# Reshaping a nanobody against FMN reductase

The target, FMN reductase (NADPH) from Pseudomonas putida: MLVVSIGGSPSLRSRSGVLLERSRQWLQDRGVEVVTFQVRDFPAEDLLHARFDSPHVQHFQQLVAQADGLIVSTPVYKASFSGALKTLLDLLPERALAHKIVLPIATGGSIAHMLAVDYALKPVLSALKAQETLQGIFADDSQVAYAEGTKPAQLVQALEERLHDSLETFHVALARRPRPVAPGVLNERLISARWSI

The starting nanobody: DVQLVESGGGLVQPGGSLRLSCVASGFTLKYHAVGWVRQAPGKGLEWVSYIFNEELIGYADSVEGRFAISRDNAKNTLYLQMNRLKPEDTAVYYCAKEYSAFPREGELHIEIAGQGTQVTVSS

Backbone model:
């Protein structure tokens, strides 16, 4: 069971990153293998100039193709998901999220921004043919405290419970999803088929 | 149950060679950014090399051209071939897994490391 998690923040430290890391830990504790891609760690020119064939972008595409599910985490910027995240999602091939379960996570300064997931991010995930996009999690910045020294990052209890419930739903959905051909296996077959005509 | 076990260290003369091995268990090596870090006596951790595929390999300037990182995905094993060893290469060498797919050079965000293997370069 492979999950690709995507950190959409351009910043080294973000509240959306805190939620993403908690989700990674929760899944790993349950035997799910997680690979994390942060948008900030890609070469900026690869993202800005849409370098579909760069080694970084190809590695991302290959891991997404093999994944059973995705977690997509983003700050809310200008009532939407981050522009940096969009530049990365634009490099995915047509139908890249077919047969995959997607859990969106967003953080912002006010609850009035909770619609960013529904009106901005989910349509993009749908265009990529996500099999199922879960309701997801929106967190107010005040609900997330950063780690300090040896003290771990903390979530208010109401957020902790919502995150736990969403991760349970995600985990169940991963186990129950229809499984024709795993996306990674299909991509490998297509690469091989080009050479064998 | 995630584990990294290093081996292959030892005492070697300057100009000599060693091959380090790291067996990974509890995760799939080829999915992750993995590599080697070292700690010389009285110094901090220094990254040496990392790999996540054959097209994306990095080396510290101090070892480039002398060291070669590789992996055997069938054995879930990472290697470091160290050639033309110098006294300044003396260190404990650790196999490490990053929690980010693309570690930034000069930033050590190690998720897990092994116990290390000692390499001593001395005549």
């Amino acid at each position: 069971m492979l999950v690709v998690s995507i950190g959409g923040s351009p910043s080294l430290r973000s509240r959306s990153g805190v939620l993403l890391e908690r989700s990674r830990q929760w899944l790993q504790d349950r035997g799910v293998e997680v690979v994390t891609f942060q948008v900030r760690d890609f070469p900026a020119e690869d993202l800005l100039h849409a370098r579909f064939d760069s080694p970084h972008v190809q590695h991302f595409q290959q891991l997404v193709a093999q994944a059973d599910g995705l977690i997509v985490s983003t700050p809310v910027y200008k009532a939407s998901f981050s522009g940096a995240l969009k530049t990365l999602l634009d490099l995915l091939p047509e139908r890249a999220l077919a047969h995959k379960i997607v859990l969106p996570i967003a953080t912002g300064g006010s609850i009035a921004h909770m619609l960013a997931v529904d009106y901005a991010l989910k349509p993009v995930l749908s265009a990529l043919k996500a099999q199922e996009t879960l309701q997801g999690i929106f967190a107010d910045d005040s609900q997330v405290a950063y780690a300090e020294g040896t003290k771990p990052a903390q979530l208010v209890q109401a957020l902790e419970e919502r995150l736990h419930d969403s991760l349970e739903t995600f985990h169940v959905a991963l186990a129950r999803r229809p499984r024709p051909v795993a996306p990674g296996v299909l991509n490998e077959r297509l690469i091989s088929a080009r050479w064998s005509i | 149950d995630v584990q990294l076990v290093e081996s292959g260290g030892g005492l070697v003369q300057p100009g000599g060679s060693l091959r380090l091995s790291c067996v990974a268990s509890g995760f799939t090596l080829k999915y992750h950014a993995v590599g080697w870090v070292r700690q010389a006596p009285g110094k901090g951790l220094e990254w040496v090399s990392y790999i996540f595929n054959e097209e994306l390999i990095g080396y510290a300037d101090s070892v480039e051209g002398r060291f070669a990182i590789s992996r055997d995905n069938a054995k879930n094993t990472l290697y470091l071939q160290m050639n033309r060893l110098k006294p300044e290469d003396t260190a404990v060498y650790y196999c490490a897994k990053e929690y980010s797919a693309f570690p930034r050079e000069g930033e050590l965000h190690i998720e897990i490391a092994g116990q290390g293997t000692q390499v001593t370069v001395s005549s």

The site centres on a target strand, Glu33 to Phe37. Around it lie the target's Leu2, Phe42 and helical segments bearing Arg24, Gln28, Arg40, Asp41 and Pro55 to Gln66.

Numbering is sequential along each chain, without an antibody scheme, and residues belong to the binder unless marked as the target's. All structures and effects here come from computation, not experiment. Each candidate is compared with the working design, the best so far.

## The CDR3 loop and its neighbours

Q: Does p.Phe102Tyr/p.Arg104Gly improve recognition of the target?

A: No, predicted recognition worsens. Phe102 nestles among target Phe37, Phe42, His56 and His59. Tyrosine hydrogen-bonds to nearby backbone but leaves target Phe37 and His59, while glycine gives up Arg104's contacts with target Arg40 and Asp41. Either loss could be responsible.

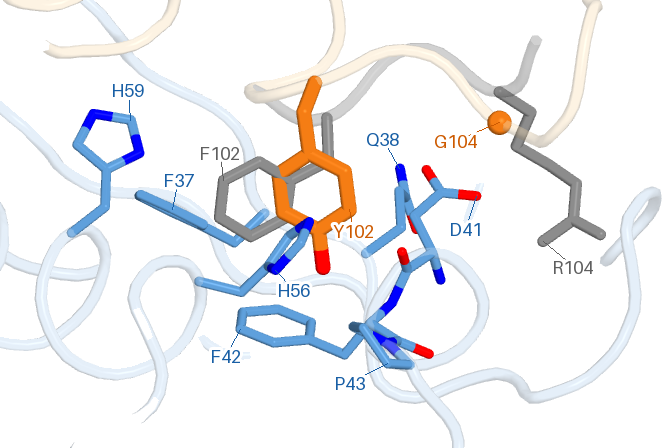
p.Phe102Tyr/p.Arg104Gly near target Phe37, Asp41 and Phe42, with old side chains gray, new ones orange and target residues blue. Here and below, any dashes link polar atoms that lie close in one sampled model; the text follows the consensus of the predictions, so the two can differ.

Q: Does p.Leu29Phe/p.Tyr31Leu/p.Glu111Asp undermine what the working design does well?

A: No, it is predicted to build on it, and all three swaps carry forward. Position 29 has no lasting contact either way. Leu31 keeps target Leu2 but drops target Glu33, Leu63 and Gln66. Asp111 retains a hydrogen bond to target Gln28, though its salt bridge to target Arg24 appears only in later models. These contacts do not explain the gain.

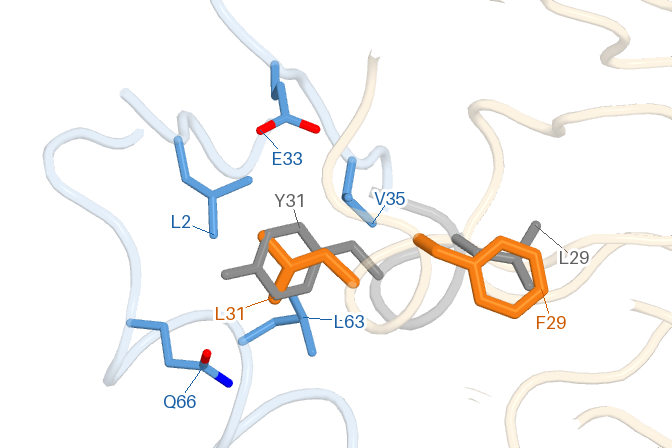
p.Leu29Phe/p.Tyr31Leu with target Leu2, Glu33 and Leu63.

Q: Would p.Leu31Tyr/p.Glu55Asn/p.Glu107Phe help or hurt the interaction?

A: Neither, really, in the prediction. Tyr31 adds contact with target Leu63, Asn55 still rests on target Pro55, and Phe107 loses glutamate's contacts, including a salt bridge to target Arg40. Gains and losses may cancel, and the working design stays.

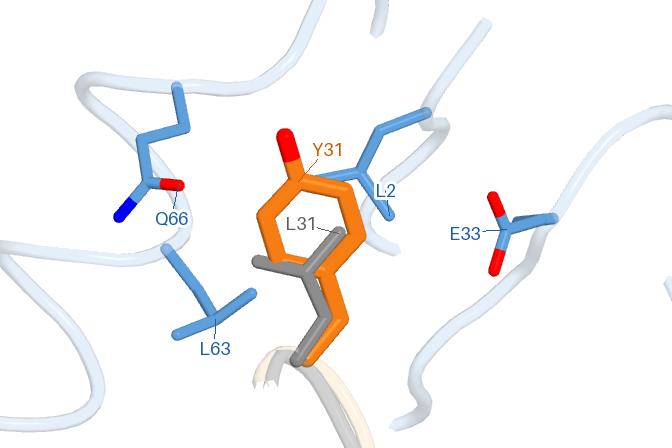
p.Leu31Tyr with target Leu2 and Leu63.

## CDR1, CDR2 and the adjoining helix

Q: After p.Phe52Thr/p.Tyr99Val/p.Arg104Trp, does the nanobody bind more or less avidly?

A: Far less avidly, the model suggests. Previously, Phe52 leans on target His59, Tyr99 meets target Arg24 and Thr36, and Arg104 pairs with target Asp41. The candidate has no reliable placement, so its contacts cannot be read.

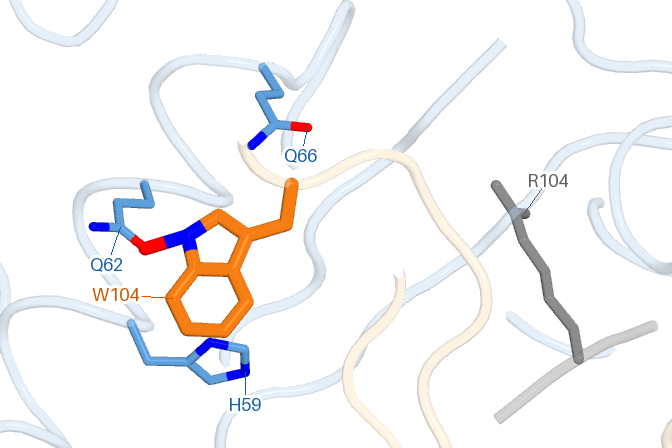
p.Arg104Trp with target His59, Gln62 and Gln66, the earlier binder overlaid on the new pose.

Q: Does p.Leu31Gln/p.Phe52Ser confer better recognition?

A: No, predicted recognition falls sharply. Again no convincing binding arrangement emerges. Both swaps put polar groups where hydrophobic ones touch target Leu2 and His59, which may remove useful packing.

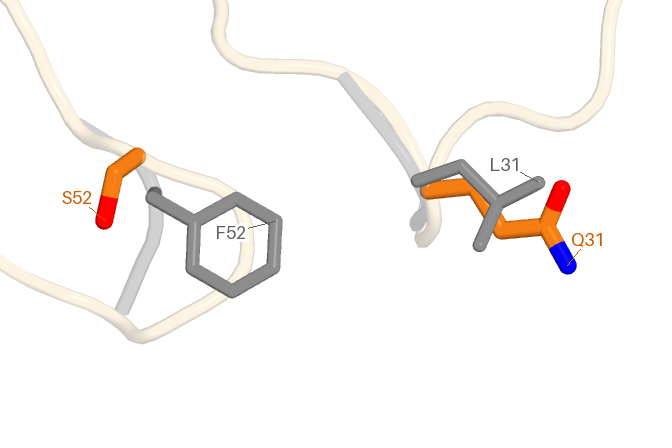
p.Leu31Gln/p.Phe52Ser, with the earlier binder overlaid on the new pose.

Q: Does p.Lys30Arg/p.His109Asn undermine the working design?

A: No, modelled binding improves, and both swaps are kept. Arg30 hydrogen-bonds to target Gln66, where lysine has no stable partner. Position 109 stays free of lasting contact, so arginine's reach is the likelier explanation, though it is not tested alone.

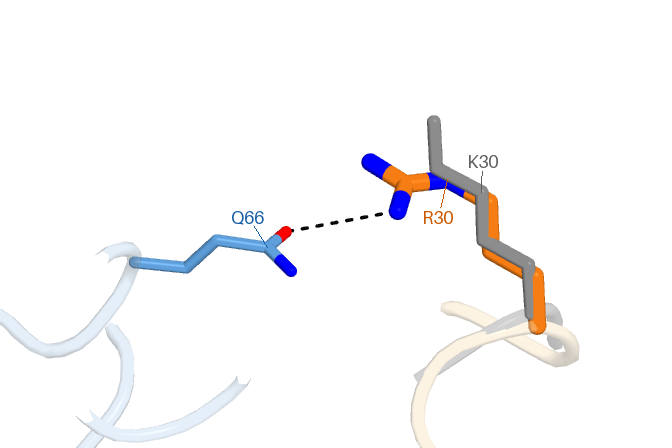
p.Lys30Arg with target Gln66.

## Around the rim

Q: Would p.Glu105Pro help or hurt?

A: Hurt, according to the prediction. Neither residue holds the target, and Arg104's added packing against target Asp41 does not explain the decline. Proline may restrict the loop's shape unfavorably.

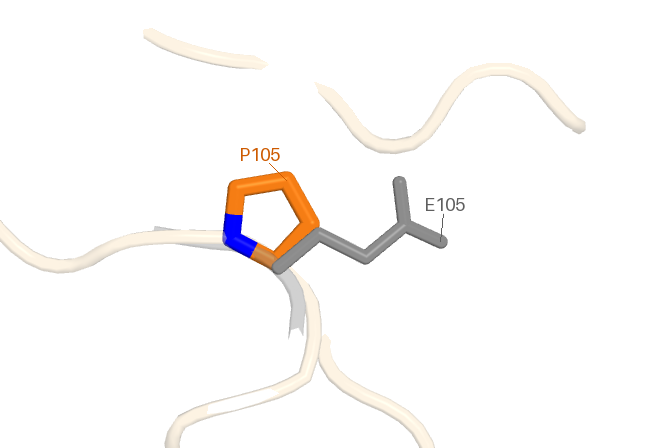
p.Glu105Pro in the binder.

Q: After p.Leu56Phe, is binding more or less avid?

A: Apparently neither; predicted binding is about unchanged, so leucine stays. Both side chains cover target Pro55, His56 and His59, suggesting that leucine already supplies enough hydrophobic surface.

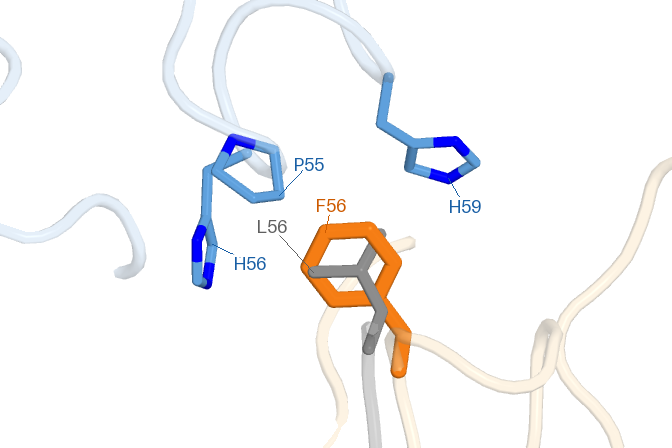
p.Leu56Phe with target Pro55, His56 and His59.

Q: Does p.Tyr99Trp/p.Asp111Tyr improve recognition?

A: No, computed recognition slips slightly. Trp99 preserves tyrosine's contacts and adds target Gln28, but Tyr111 loses aspartate's bonds to target Arg24 and Gln28. Extra packing may not repay the lost charge pairing.

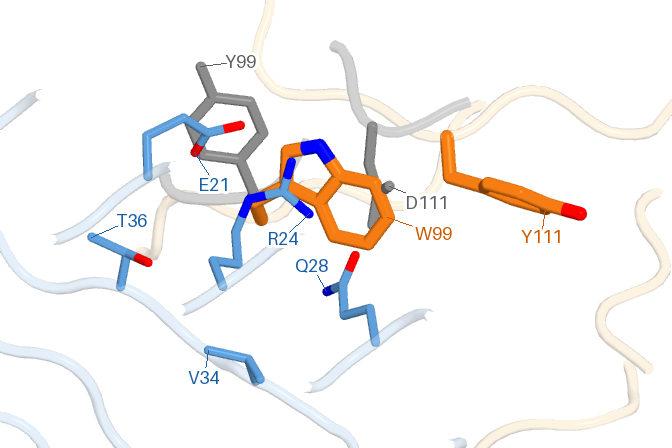
p.Tyr99Trp/p.Asp111Tyr with target Arg24, Gln28 and Thr36.

Q: Does p.Arg104Lys undermine the existing fit?

A: No, it builds on it slightly in the prediction, and lysine carries forward. The salt bridge to target Asp41 survives, while the close approach to positively charged target Arg40 disappears. Lysine plausibly keeps the attraction with less repulsion.

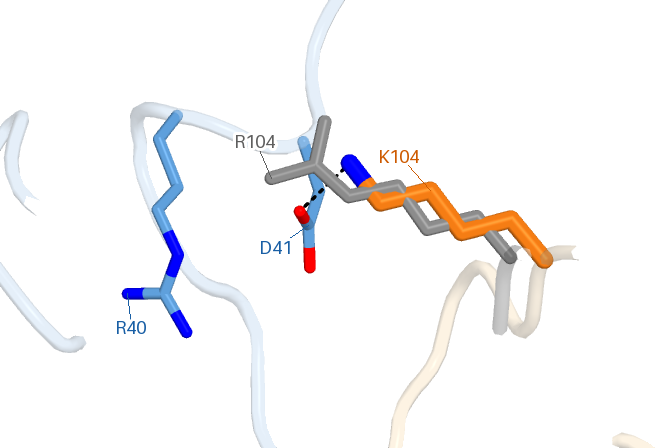
p.Arg104Lys with target Arg40 and Asp41.

## The strand and the aromatic pocket

Q: Would p.Thr28Lys/p.Tyr99Arg/p.Ala101Leu help or hurt the interaction?

A: Hurt, and badly, the model predicts. The nanobody shifts, positions 99 and 101 lose their backbone pairing with target Thr36, and Lys28 merely touches target Glu33 where threonine forms hydrogen bonds. Arg99 moves to target Asp41, and Leu101 finds no stable partner.

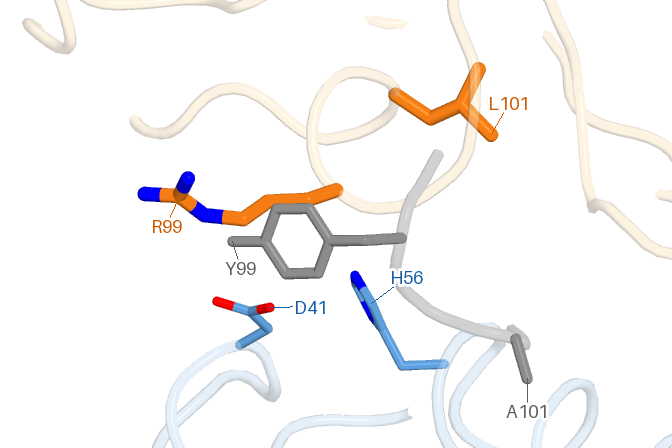
p.Tyr99Arg/p.Ala101Leu with target Asp41 and His56, the earlier binder overlaid on the new pose.

Q: After p.Ala101Ile alone, is binding more or less avid?

A: Far less avid, by prediction. Alanine tucks against target Phe37 while its backbone bonds to target Thr36. Isoleucine does neither, and the displaced nanobody loses the hydrogen bonds from Thr28 and Arg30. There seems to be little room here, consistent with the leucine candidate.

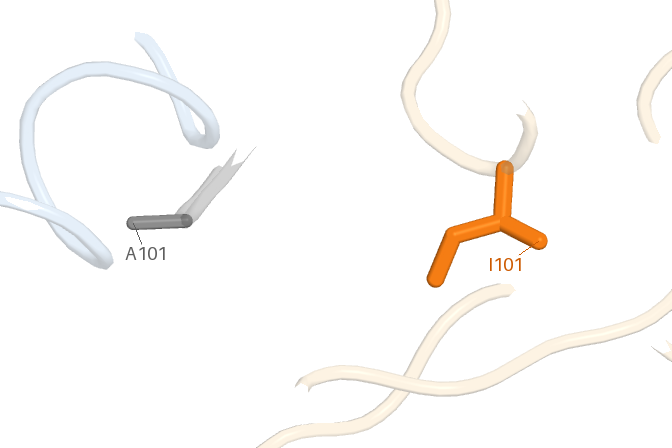
p.Ala101Ile, with the earlier binder overlaid on the new pose.

Q: Does p.Phe102His confer improved recognition?

A: No, predicted recognition weakens slightly. Histidine still contacts target Phe37, Phe42 and His56, and now hydrogen-bonds to target His59. As the tyrosine candidate also hints, this pocket may prefer a nonpolar ring to an extra hydrogen bond.

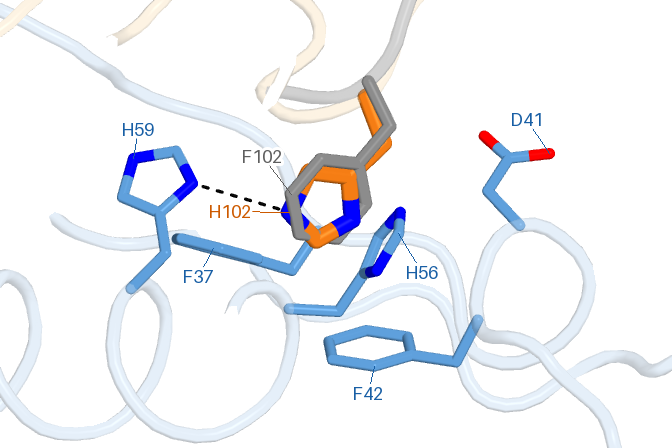
p.Phe102His with target Phe37, Phe42, His56 and His59.

## Along the helix face

Q: Does p.Leu31Tyr/p.Phe52His/p.Leu56Tyr undermine the working design?

A: Yes, severely, in the model. Tyr31 and His52 gain hydrogen bonds to target Gln66 and His59, respectively, but Tyr56 lets go of target Pro55 and His59. Arg30's hydrogen bond and the salt bridges from Lys104 and Asp111 also vanish, apparently outweighing the gains.

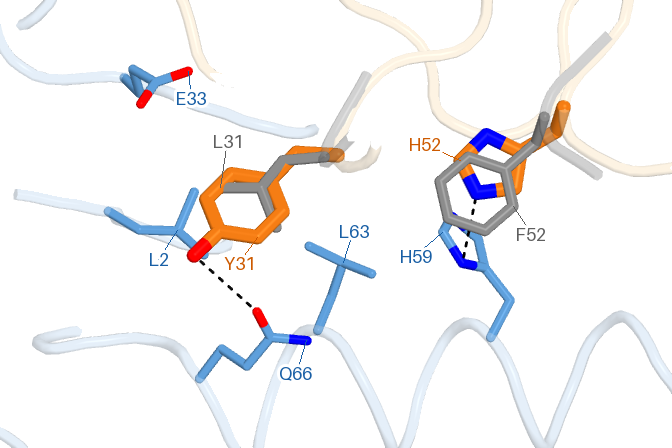
p.Leu31Tyr/p.Phe52His with target His59, Leu63 and Gln66.

Q: Would p.Phe52Tyr/p.Leu56Ser/p.Tyr99Met help or hurt?

A: It is predicted to hurt greatly. The nanobody repositions, with Tyr52 reaching along the helix to target Gln66, while small Ser56 loses target His56 and His59. Met99 leaves target Arg24 and Thr36 for target Asp41, Phe42 and His56. No single swap can be blamed.

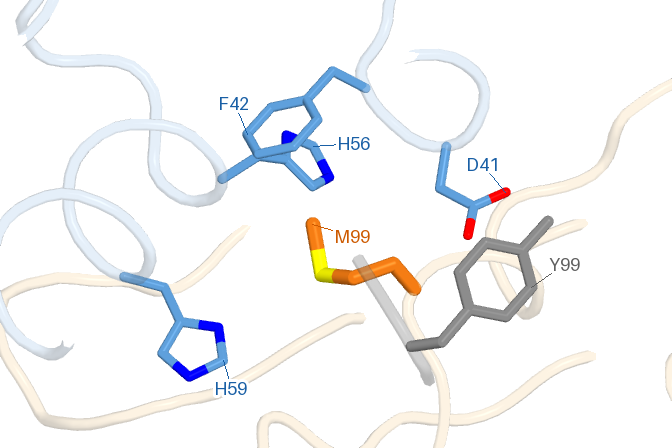
p.Tyr99Met with target Asp41, Phe42 and His56, the earlier binder overlaid on the new pose.

## The charged flanks

Q: After p.Tyr99Arg/p.Phe102Leu/p.Asp111Leu, is binding more or less avid?

A: Much less avid, the computation suggests. Leu102 keeps most pocket contacts, but Leu111 loses target Arg24 and Gln28. Arg99 pairs with target Glu21 yet sits near target Arg24. Removing an acid and adding a base beside that arginine may be costly.

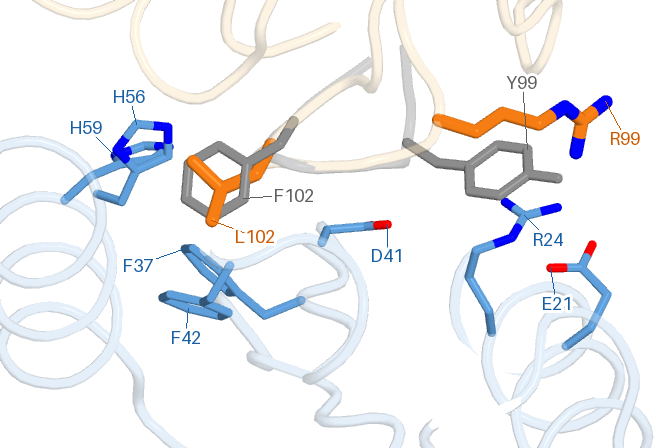
p.Tyr99Arg/p.Phe102Leu with target Glu21, Arg24, Phe37 and Phe42.

Q: Does p.Tyr99Leu improve recognition?

A: No; predicted recognition is essentially unaffected, and tyrosine stays. Leucine still lies against target Arg24. Both backbone bonds to target Thr36 are among the losses, perhaps offset by new hydrogen bonds from Lys97 to target Gln28 and Ser100 to target Asp41.

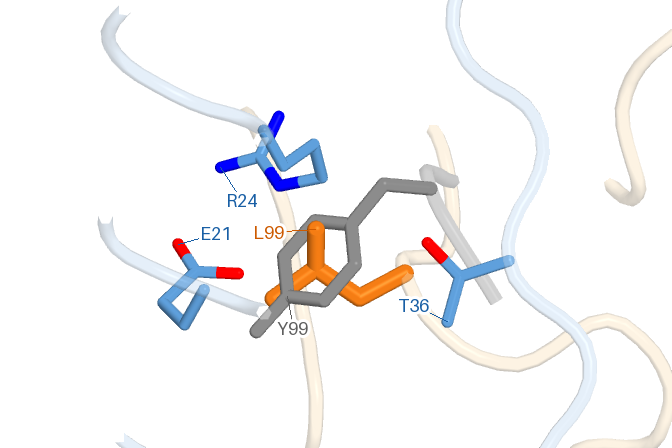
p.Tyr99Leu with target Glu21, Arg24 and Thr36.

Q: Does p.His32Lys/p.Asp111Ser undermine what already works?

A: Yes, modelled binding drops steeply. Lys32 trades histidine's hydrogen bond to target Glu33 for one to the backbone of target Val34, and Ser111 releases target Arg24 and Gln28. Arg30 and Leu31 lose contacts too, suggesting that both flanks loosen.

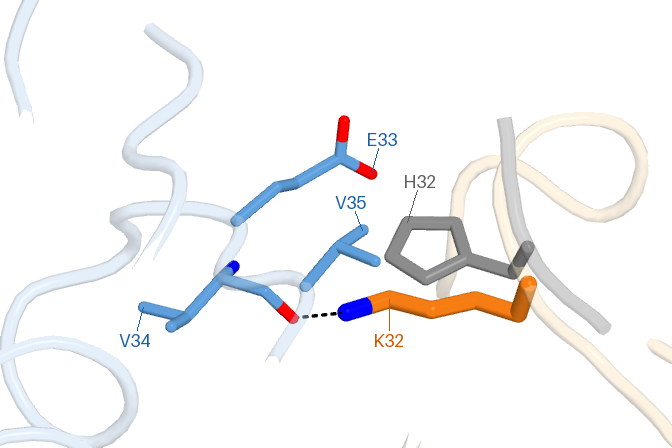
p.His32Lys with target Glu33, Val34 and Val35.

## The whole interface

The best design overall: DVQLVESGGGLVQPGGSLRLSCVASGFTFRLHAVGWVRQAPGKGLEWVSYIFNEELIGYADSVEGRFAISRDNAKNTLYLQMNRLKPEDTAVYYCAKEYSAFPKEGELNIDIAGQGTQVTVSS

It carries p.Leu29Phe/p.Lys30Arg/p.Tyr31Leu/p.Arg104Lys/p.His109Asn/p.Glu111Asp and is predicted to bind far better than the start, with a confidently modelled interface.

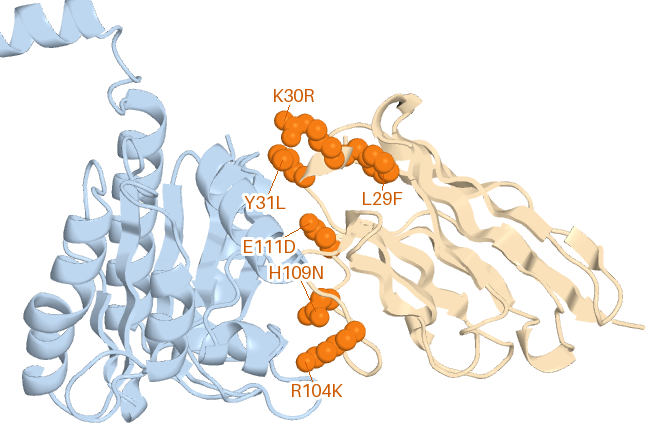
The final complex, with the target pale blue, the binder pale orange and side chains that differ from the start as orange spheres.

At the centre, the predictions favor a small Ala101 against the target strand and a nonpolar Phe102 in the aromatic pocket. Lysine at 104 has a slight edge over arginine for pairing with target Asp41. Leucine or phenylalanine serves at 56, and tyrosine or leucine at 99.

Evidence elsewhere comes from combined swaps and is less certain. It favors Arg30 reaching target Gln66, hydrophobic residues at 31 and 52, Thr28 and His32 bonding to target Glu33, and an acid at 111 beside target Arg24. The predictions argue against bulk at 101, proline at 105 and trading hydrophobic packing for extra hydrogen bonds.